The target is a PadR family transcriptional regulator from Actinotalea.

Target sequence: MGLADTSESLQRALLPVATLRLVAHAPQHGYALIAALRAAGFTKAQGGTLYPLLRAMEEDGLVASRWEVPATGPARKVFEATSRGLARSAADEDTIEESLRTVRRLGAPGGSTT

Starting minibinder: PRWQKHLDAALYAIIDNFDLSDEKFHRLIPLAEELARALFENGGDRLTKEEIRQAALRAFKERIQ

Here is the predicted structure of the unmutated complex.
């Protein structure tokens, strides 16, 4: 049961990183982000979580947004990464890799290696 | 759009103040858009963000709960 708790904690911690990475790849509206995150296994991704997260990222200068009003259907809020957002996404990947390396070193059999 | 300020304020007022299920969220954007257009038509740029927020909260209590 501890692994299930760890998985939920990791998904919660990684949701901002995953969201920013999707936005960094291409401009995305909120429905598309929710669908993509759920398909990738972030089953707790939902509008009530993602929209406040994206607002915080915009306040931090990581994303920019605009409203699009299509000829038919509802308005859509579209998000795209800023230059700071692209840099942050790359830095987040480095941080995750470094964290994994640290965990592996602490548990490695046979002692100290690189 | 000219009512983008109204839409943004209405959307986040609802998100910030209601515990929304996925089902209710499906209806959120069109509902916020409907309200934003109405507020813009009646108050234009004269409405403050707080006035828009309060109007959205009143309207959505009837529609969302």
């Amino acid at each position: 049961m501890g692994l299930a708790d760890t998985s939920e904690s990791l998904q919660r911690a990684l949701l901002p990183v995953a969201t920013l990475r999707l936005v960094a790849h291409a401009p995305q509206h909120g429905y598309a982000l929710i669908a993509a995150l759920r398909a990738a296994g972030f089953t707790k991704a939902q509008g009530g979580t993602l929209y406040p997260l994206l607002r915080a990222m915009e306040e931090d200068g990581l994303v920019a947004s605009r409203w699009e009003v299509p000829a038919t259907g509802p308005a859509r809020k579209v998000f795209e990464a800023t230059s700071r957002g692209l840099a942050r996404s790359a830095a987040d990947e480095d941080t995750i890799e470094e964290s994994l390396r640290t965990v592996r070193r602490l548990g490695a059999p046979g002692g100290s290696t690189t | 759009p000219r009512w983008q300020k109204h839409l943004d304020a209405a959307l986040y007022a609802i998100i910030d103040n209601f515990d929304l299920s996925d089902e209710k969220f499906h209806r959120l954007i069109p509902l916020a858009e409907e309200l934003a257009r109405a507020l813009f038509e009646n108050g234009g740029d004269r409405l403050t963000k707080e006035e828009i927020r309060q109007a959205a909260l009143r309207a959505f209590k009837e529609r969302i709960q």

Every structure and every effect on binding described here was computed, and none was measured.

## Variant 1: P1N+L7E+L11V

For the P1N+L7E+L11V variant, the predicted strength of binding shrank sharply against the starting design. On the binder, Pro1 had rested against target Val69, Leu7 against target Trp67, and Leu11 against target Tyr51 and Trp67. The variant could not be placed reliably on the target. Putting a charge beside the Trp67 ring and shortening a neighboring leucine may have spoiled a hydrophobic patch, but no replacement was tested alone.

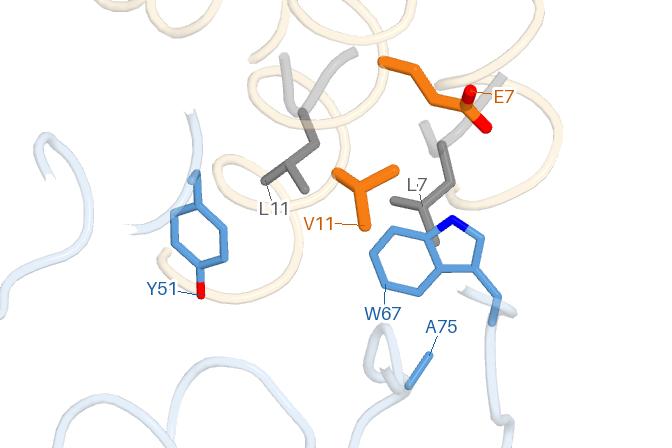
Binder replacements L11V and L7E near target Tyr51, Trp67 and Ala75, with old side chains in gray, new ones in orange and target residues in blue. Only one of the repeated predictions is pictured each time, with dashes for its possible hydrogen bonds; the discussion ignores those that don't recur across predictions.

## Variant 2: D8A+P30E+R37Q

With D8A+P30E+R37Q, predicted binding moved steeply downward from the starting design. Binder Asp8 had hydrogen-bonded to target Trp67 and formed a salt bridge with target Lys77, and alanine can do neither with its side chain. Binder Pro30 had lain against target Pro74, while binder Arg37 only grazed target Val69. No dependable binding arrangement emerged, so the loss at position 8 was a plausible cause but not an isolated one.

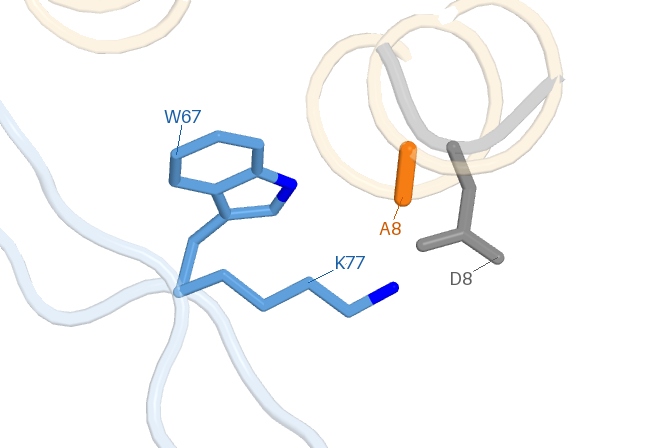
Binder replacement D8A beside target Trp67 and Lys77.

## Variant 3: F40V

Against the starting design, F40V came out better in predicted binding. Binder Phe40, in the second helix, had made no consistent contact with the target, whereas the smaller valine settled against target Val69.

Other contacts rearranged too. Binder Trp3 moved from target Val69 to Trp67, binder Gln4 gained a hydrogen bond to the Trp67 backbone, and binder Ile29 reached target Tyr51. Binder Pro1 left Val69, and binder Leu11 eased off Trp67. A compact hydrophobic side chain may have let both helices seat better. This variant became the current lead.

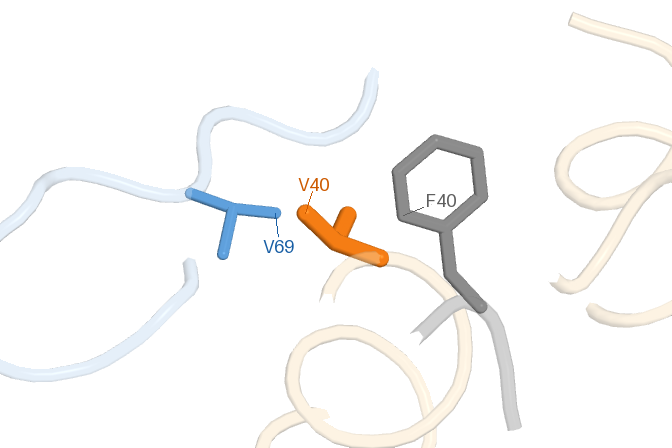
Binder replacement F40V near target Val69, with the old binder laid onto the new pose.

## Variant 4: Y12W+I29L+A32L

The computed verdict on Y12W+I29L+A32L was strongly destabilizing for binding relative to the current lead. Binder Tyr12 had lain against target Tyr51 and Arg55 and hydrogen-bonded to the Tyr51 backbone. Binder Ile29 had also touched Tyr51, and binder Ala32 had touched target Trp67. Tryptophan is bulkier than tyrosine and lacks its hydroxyl, which might have mattered, but without a trustworthy model of the complex the three effects could not be separated.

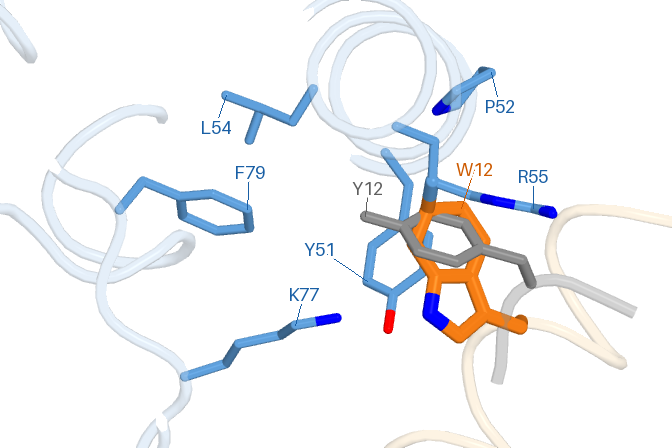
Binder replacement Y12W among target Tyr51, Pro52, Leu54, Arg55, Lys77 and Phe79.

## Variant 5: R37Q

Introducing R37Q alone into the current lead greatly decreased its predicted affinity. Although marginal in the starting design, binder Arg37 by now leaned on target Val69 and hydrogen-bonded to the backbone of target Pro70 and Gly73. Glutamine merely brushed Val69, Gly73, Pro74 and Ala75 in that target loop. Arginine's long reach and multiple hydrogen-bond donors suit exposed backbone carbonyls, and the shorter amide apparently could not substitute.

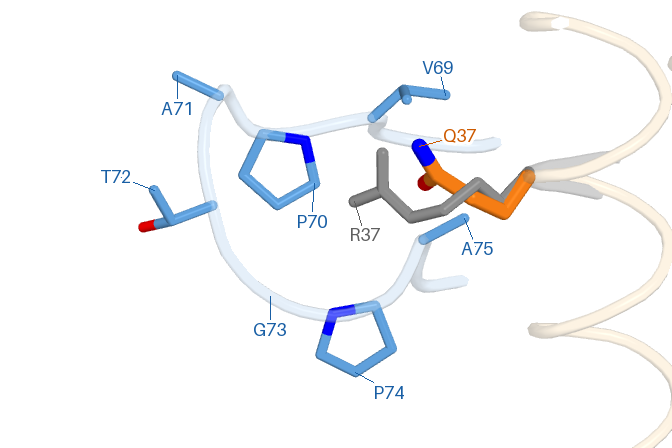
Binder replacement R37Q beside the target loop from Val69 to Ala75.

## Variant 6: D8W+I15F+I29W

D8W+I15F+I29W on the binder left predicted binding far below that of the current lead. Binder Asp8 had bonded with target Trp67 and Lys77, binder Ile15 had touched target Pro52, and binder Ile29 had touched target Tyr51. All three became large aromatics, and the binder's position on the target became uncertain. Crowding, loss of the salt bridge, or both could have been responsible.

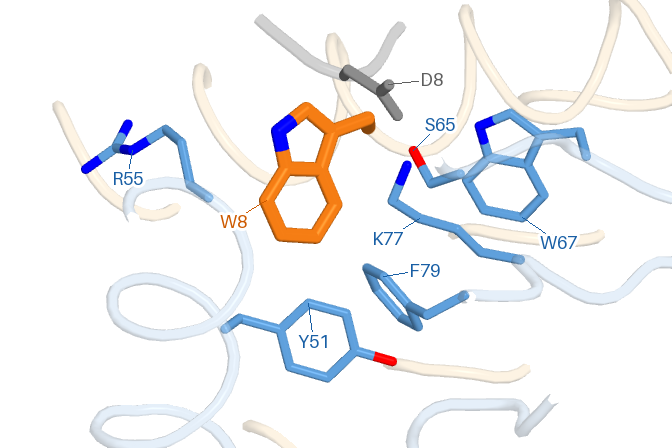
Binder replacement D8W among target Tyr51, Arg55, Ser65, Trp67, Lys77 and Phe79, with the variant laid onto the earlier design's pose.

## Variant 7: A32F

For the A32F variant, the predicted strength of binding grew over that of the current lead. Binder Ala32 had already touched target Trp67, and phenylalanine kept that partner while presumably offering the indole ring much more hydrophobic surface. Binder Gln4 also gained contact with target Arg66. The improvement came even though binder Ile15 parted from target Pro52 and binder Asp8 drew close to the like-charged target Glu58. The current lead now carried F40V+A32F.

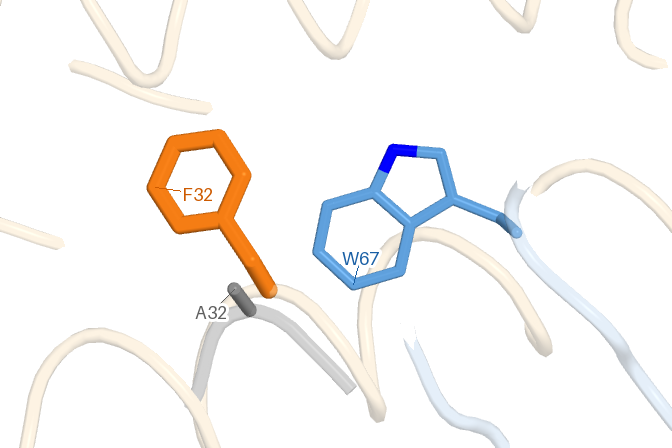
Binder replacement A32F beside target Trp67.

## Variant 8: L7A+L11I+Y12H

L7A+L11I+Y12H sent predicted binding sharply downward from the current lead. In the binder's first helix, Leu7 had rested on target Trp67, Leu11 had only skimmed target Trp67 and Lys77, and Tyr12 had engaged target Tyr51 and Arg55. The prediction gave no convincing placement for the variant. Alanine covers less surface than leucine and histidine has less reach than tyrosine, so several contacts may have weakened together.

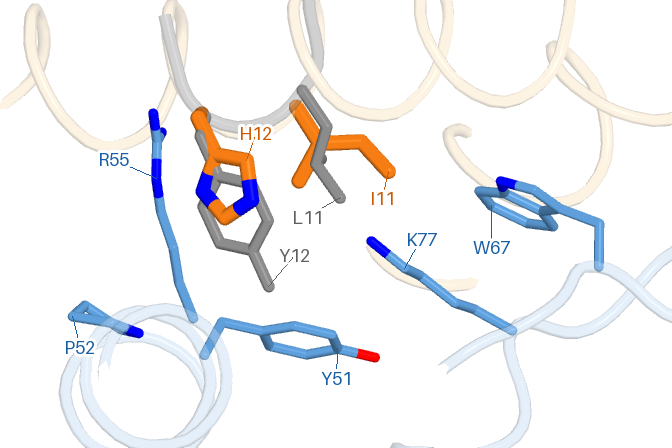
Binder replacements Y12H and L11I near target Tyr51, Pro52, Arg55, Trp67 and Lys77.

## Variant 9: H6N+D22E+P30R

Compared with the current lead, H6N+D22E+P30R was predicted to bind better. Binder positions 6 and 30 had no persistent target contact before or after, and binder Glu22 lay against target Gln46 just as Asp22 had. The contacts therefore did not explain the gain. Removing a proline from the second helix could have steadied it, but that was not tested separately. All three replacements were carried into the current lead.

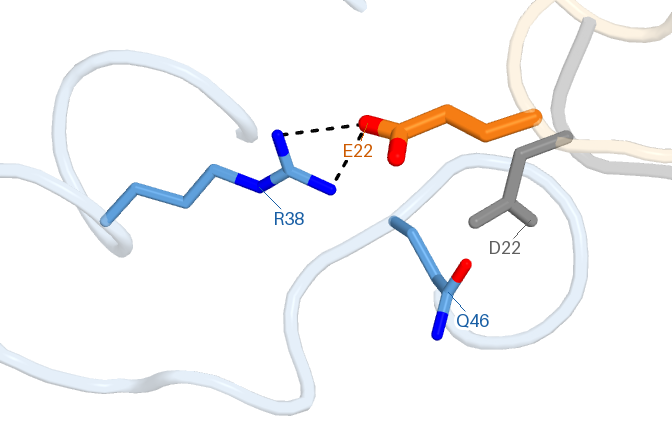
Binder replacement D22E near target Arg38 and Gln46.

## Variant 10: H26S

H26S was judged roughly neutral for predicted binding, and the current lead stayed as it was. Binder His26 had sat against target Tyr31 and hydrogen-bonded to it through the binder's own backbone. Serine preserved both interactions. This suggested that the histidine ring was dispensable as long as the backbone could stay in place.

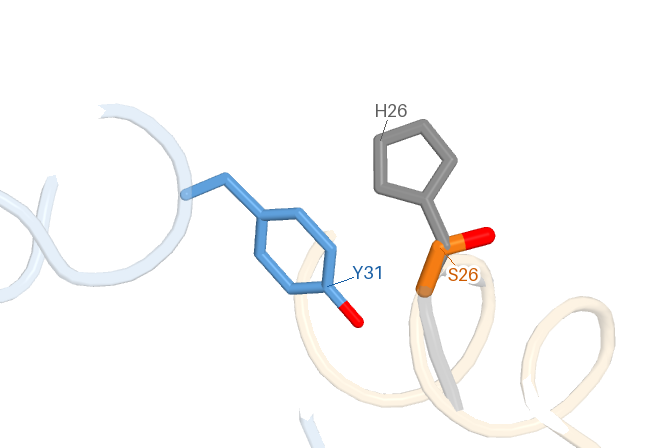
Binder replacement H26S beside target Tyr31.

## Variant 11: L11Y+F32W+E33I

Introducing L11Y+F32W+E33I decreased predicted affinity by a wide margin relative to the current lead. Binder Leu11 and Phe32 had both contacted target Trp67, and binder Glu33 had lain against target Ala75. No reliable bound structure was obtained. Enlarging two side chains around the same tryptophan may have overfilled the space, although the replacement at position 33 could also have contributed.

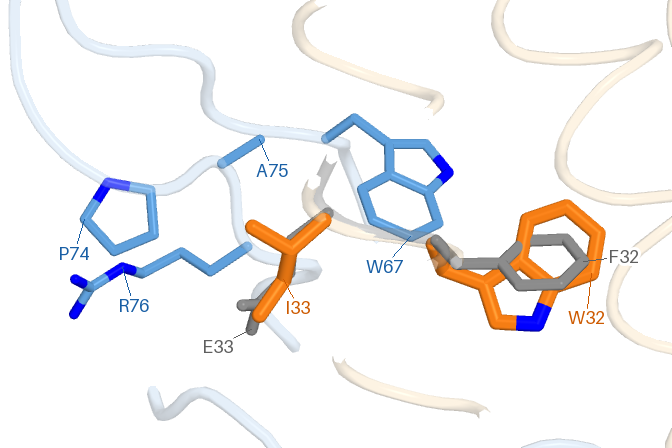
Binder replacements E33I and F32W near target Trp67, Pro74, Ala75 and Arg76.

## Variant 12: F32V

F32V on the binder brought predicted binding down from the current lead. Valine still touched target Trp67, and binder Asp8 was no longer close to target Glu58, yet relieving that like-charge pairing was not enough. With alanine and valine each faring worse than phenylalanine, the likeliest reading was that a small side chain at binder position 32 covered too little of the target's ring.

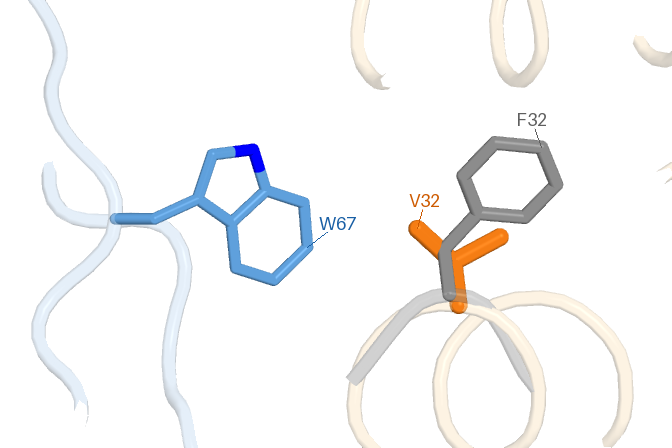
Binder replacement F32V beside target Trp67.

## Variant 13: W3V+H26V+E33V

For the W3V+H26V+E33V variant, the predicted strength of binding fell far short of the current lead. Binder Trp3 had lain against target Trp67, a contact that valine did not maintain. Binder Val26 still touched target Tyr31 but lacked the backbone hydrogen bond, while binder Val33 kept the contact with target Ala75. The visible losses pointed to positions 3 and 26, without showing which mattered more.

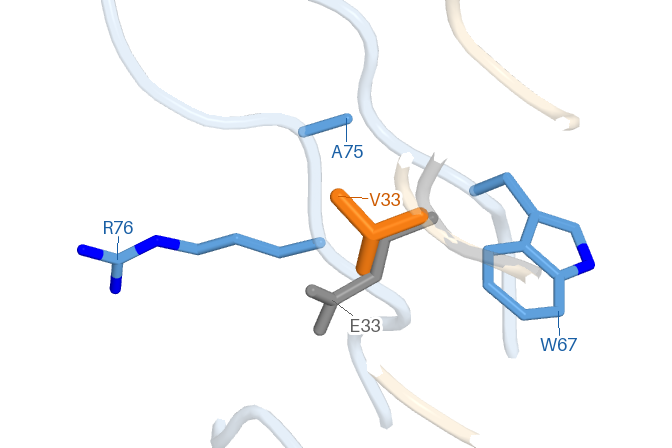
Binder replacement E33V near target Trp67, Ala75 and Arg76.

## Variant 14: F25R

With F25R, predicted binding moved downward from the current lead. Binder Phe25 had covered Gly47, Gly48 and Tyr51 in a target helix. Arginine stayed against the glycines but lost the tyrosine. Glycines leave a helix backbone exposed, and a flat ring probably spanned that shallow surface and the adjacent aromatic better than a flexible, charged side chain could.

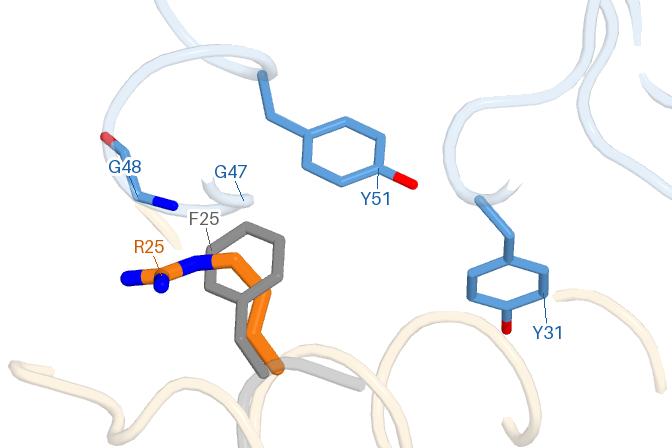
Binder replacement F25R near target Tyr31, Gly47, Gly48 and Tyr51.

## Variant 15: H26F

Set against the current lead, H26F was predicted to bind far worse. Binder Phe26 still touched target Tyr31, but the backbone hydrogen bond disappeared and the binder shifted. Binder Tyr12 lost its hydrogen bond to the target Tyr51 backbone, binder Phe25 left target Gly48, and binder Arg37 came off target Val69. Since histidine and serine kept the bond to Tyr31, whereas the variants with valine and phenylalanine did not, this position seemed to suit modest polar side chains.

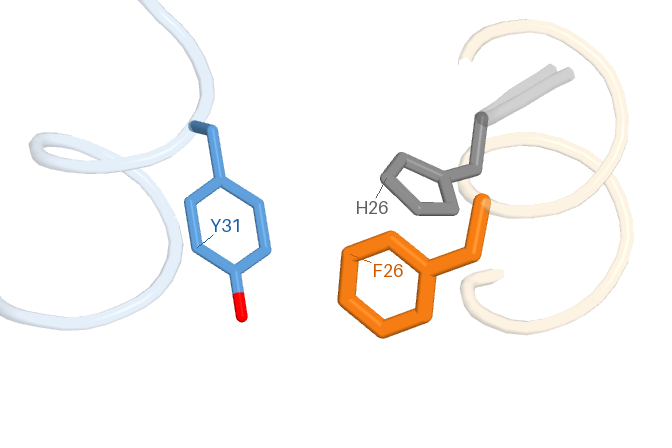
Binder replacement H26F beside target Tyr31.

## Variant 16: Y12F+F25V+E33M

The computed verdict on Y12F+F25V+E33M was destabilizing for binding relative to the current lead. Binder Phe12 stayed against target Tyr51 and Arg55 but, lacking a hydroxyl, lost the hydrogen bond to the Tyr51 backbone. Binder Val25 kept target Gly47 and Tyr51 but lost Gly48. Binder Met33 touched target Pro74 as well as Ala75. The losses apparently outweighed any benefit from that added contact, though their shares were unknown.

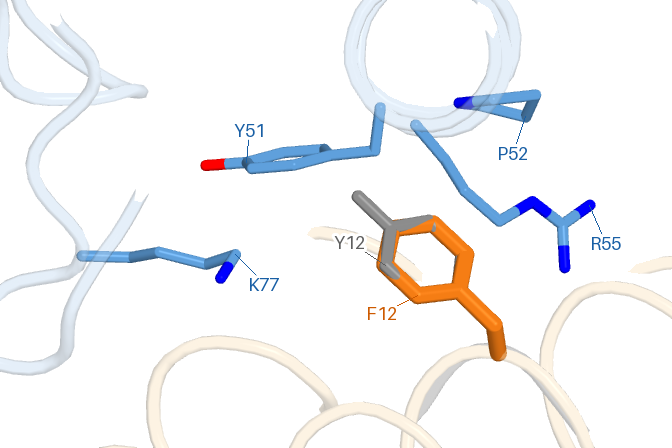
Binder replacement Y12F near target Tyr51, Pro52, Arg55 and Lys77.

## The best design and what the predictions favored

The best design was variant 9, carrying H6N+D22E+P30R+A32F+F40V. It had a confidently modelled interface and was predicted to bind far better than the starting design.

Final sequence: PRWQKNLDAALYAIIDNFDLSEEKFHRLIRLFEELARALVENGGDRLTKEEIRQAALRAFKERIQ

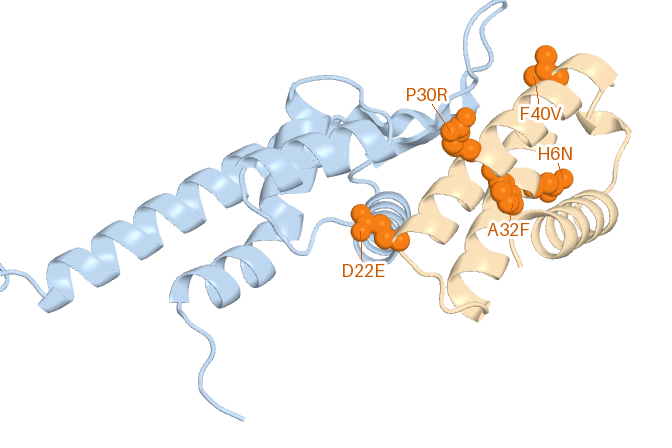
The whole final complex, with the target in pale blue, the binder in pale orange and side chains that differ from the start as orange spheres.

The predictions favored surrounding target Trp67 with hydrophobic groups, supplied by binder Trp3, Leu7, Leu11, Phe32 and Ala36. Position 32 gave the clearest evidence, with phenylalanine beating both alanine and valine. At target Val69 and its loop, they favored compact valine at binder position 40 and a long hydrogen-bond donor, arginine, at 37. Near target Gly47, Gly48 and Tyr51, they favored an aromatic ring at binder position 25, and beside target Tyr31, histidine or serine at 26.

The best model also kept binder Gln4 bonded to the target Trp67 backbone, binder Asp8 to target Trp67 and Lys77, binder Tyr12 to the target Tyr51 backbone, and binder Asp16 to target Arg55, with binder Ile29 against target Tyr31 and Tyr51. None of these was replaced alone, so the case for each was less direct.

The predictions argued against glutamine at binder position 37, phenylalanine at 26 or 40, arginine at 25 and small side chains at 32. They also disfavored replacing several contact residues at once, especially in combinations that added bulk or removed hydrogen bonds around target Trp67 and Tyr51.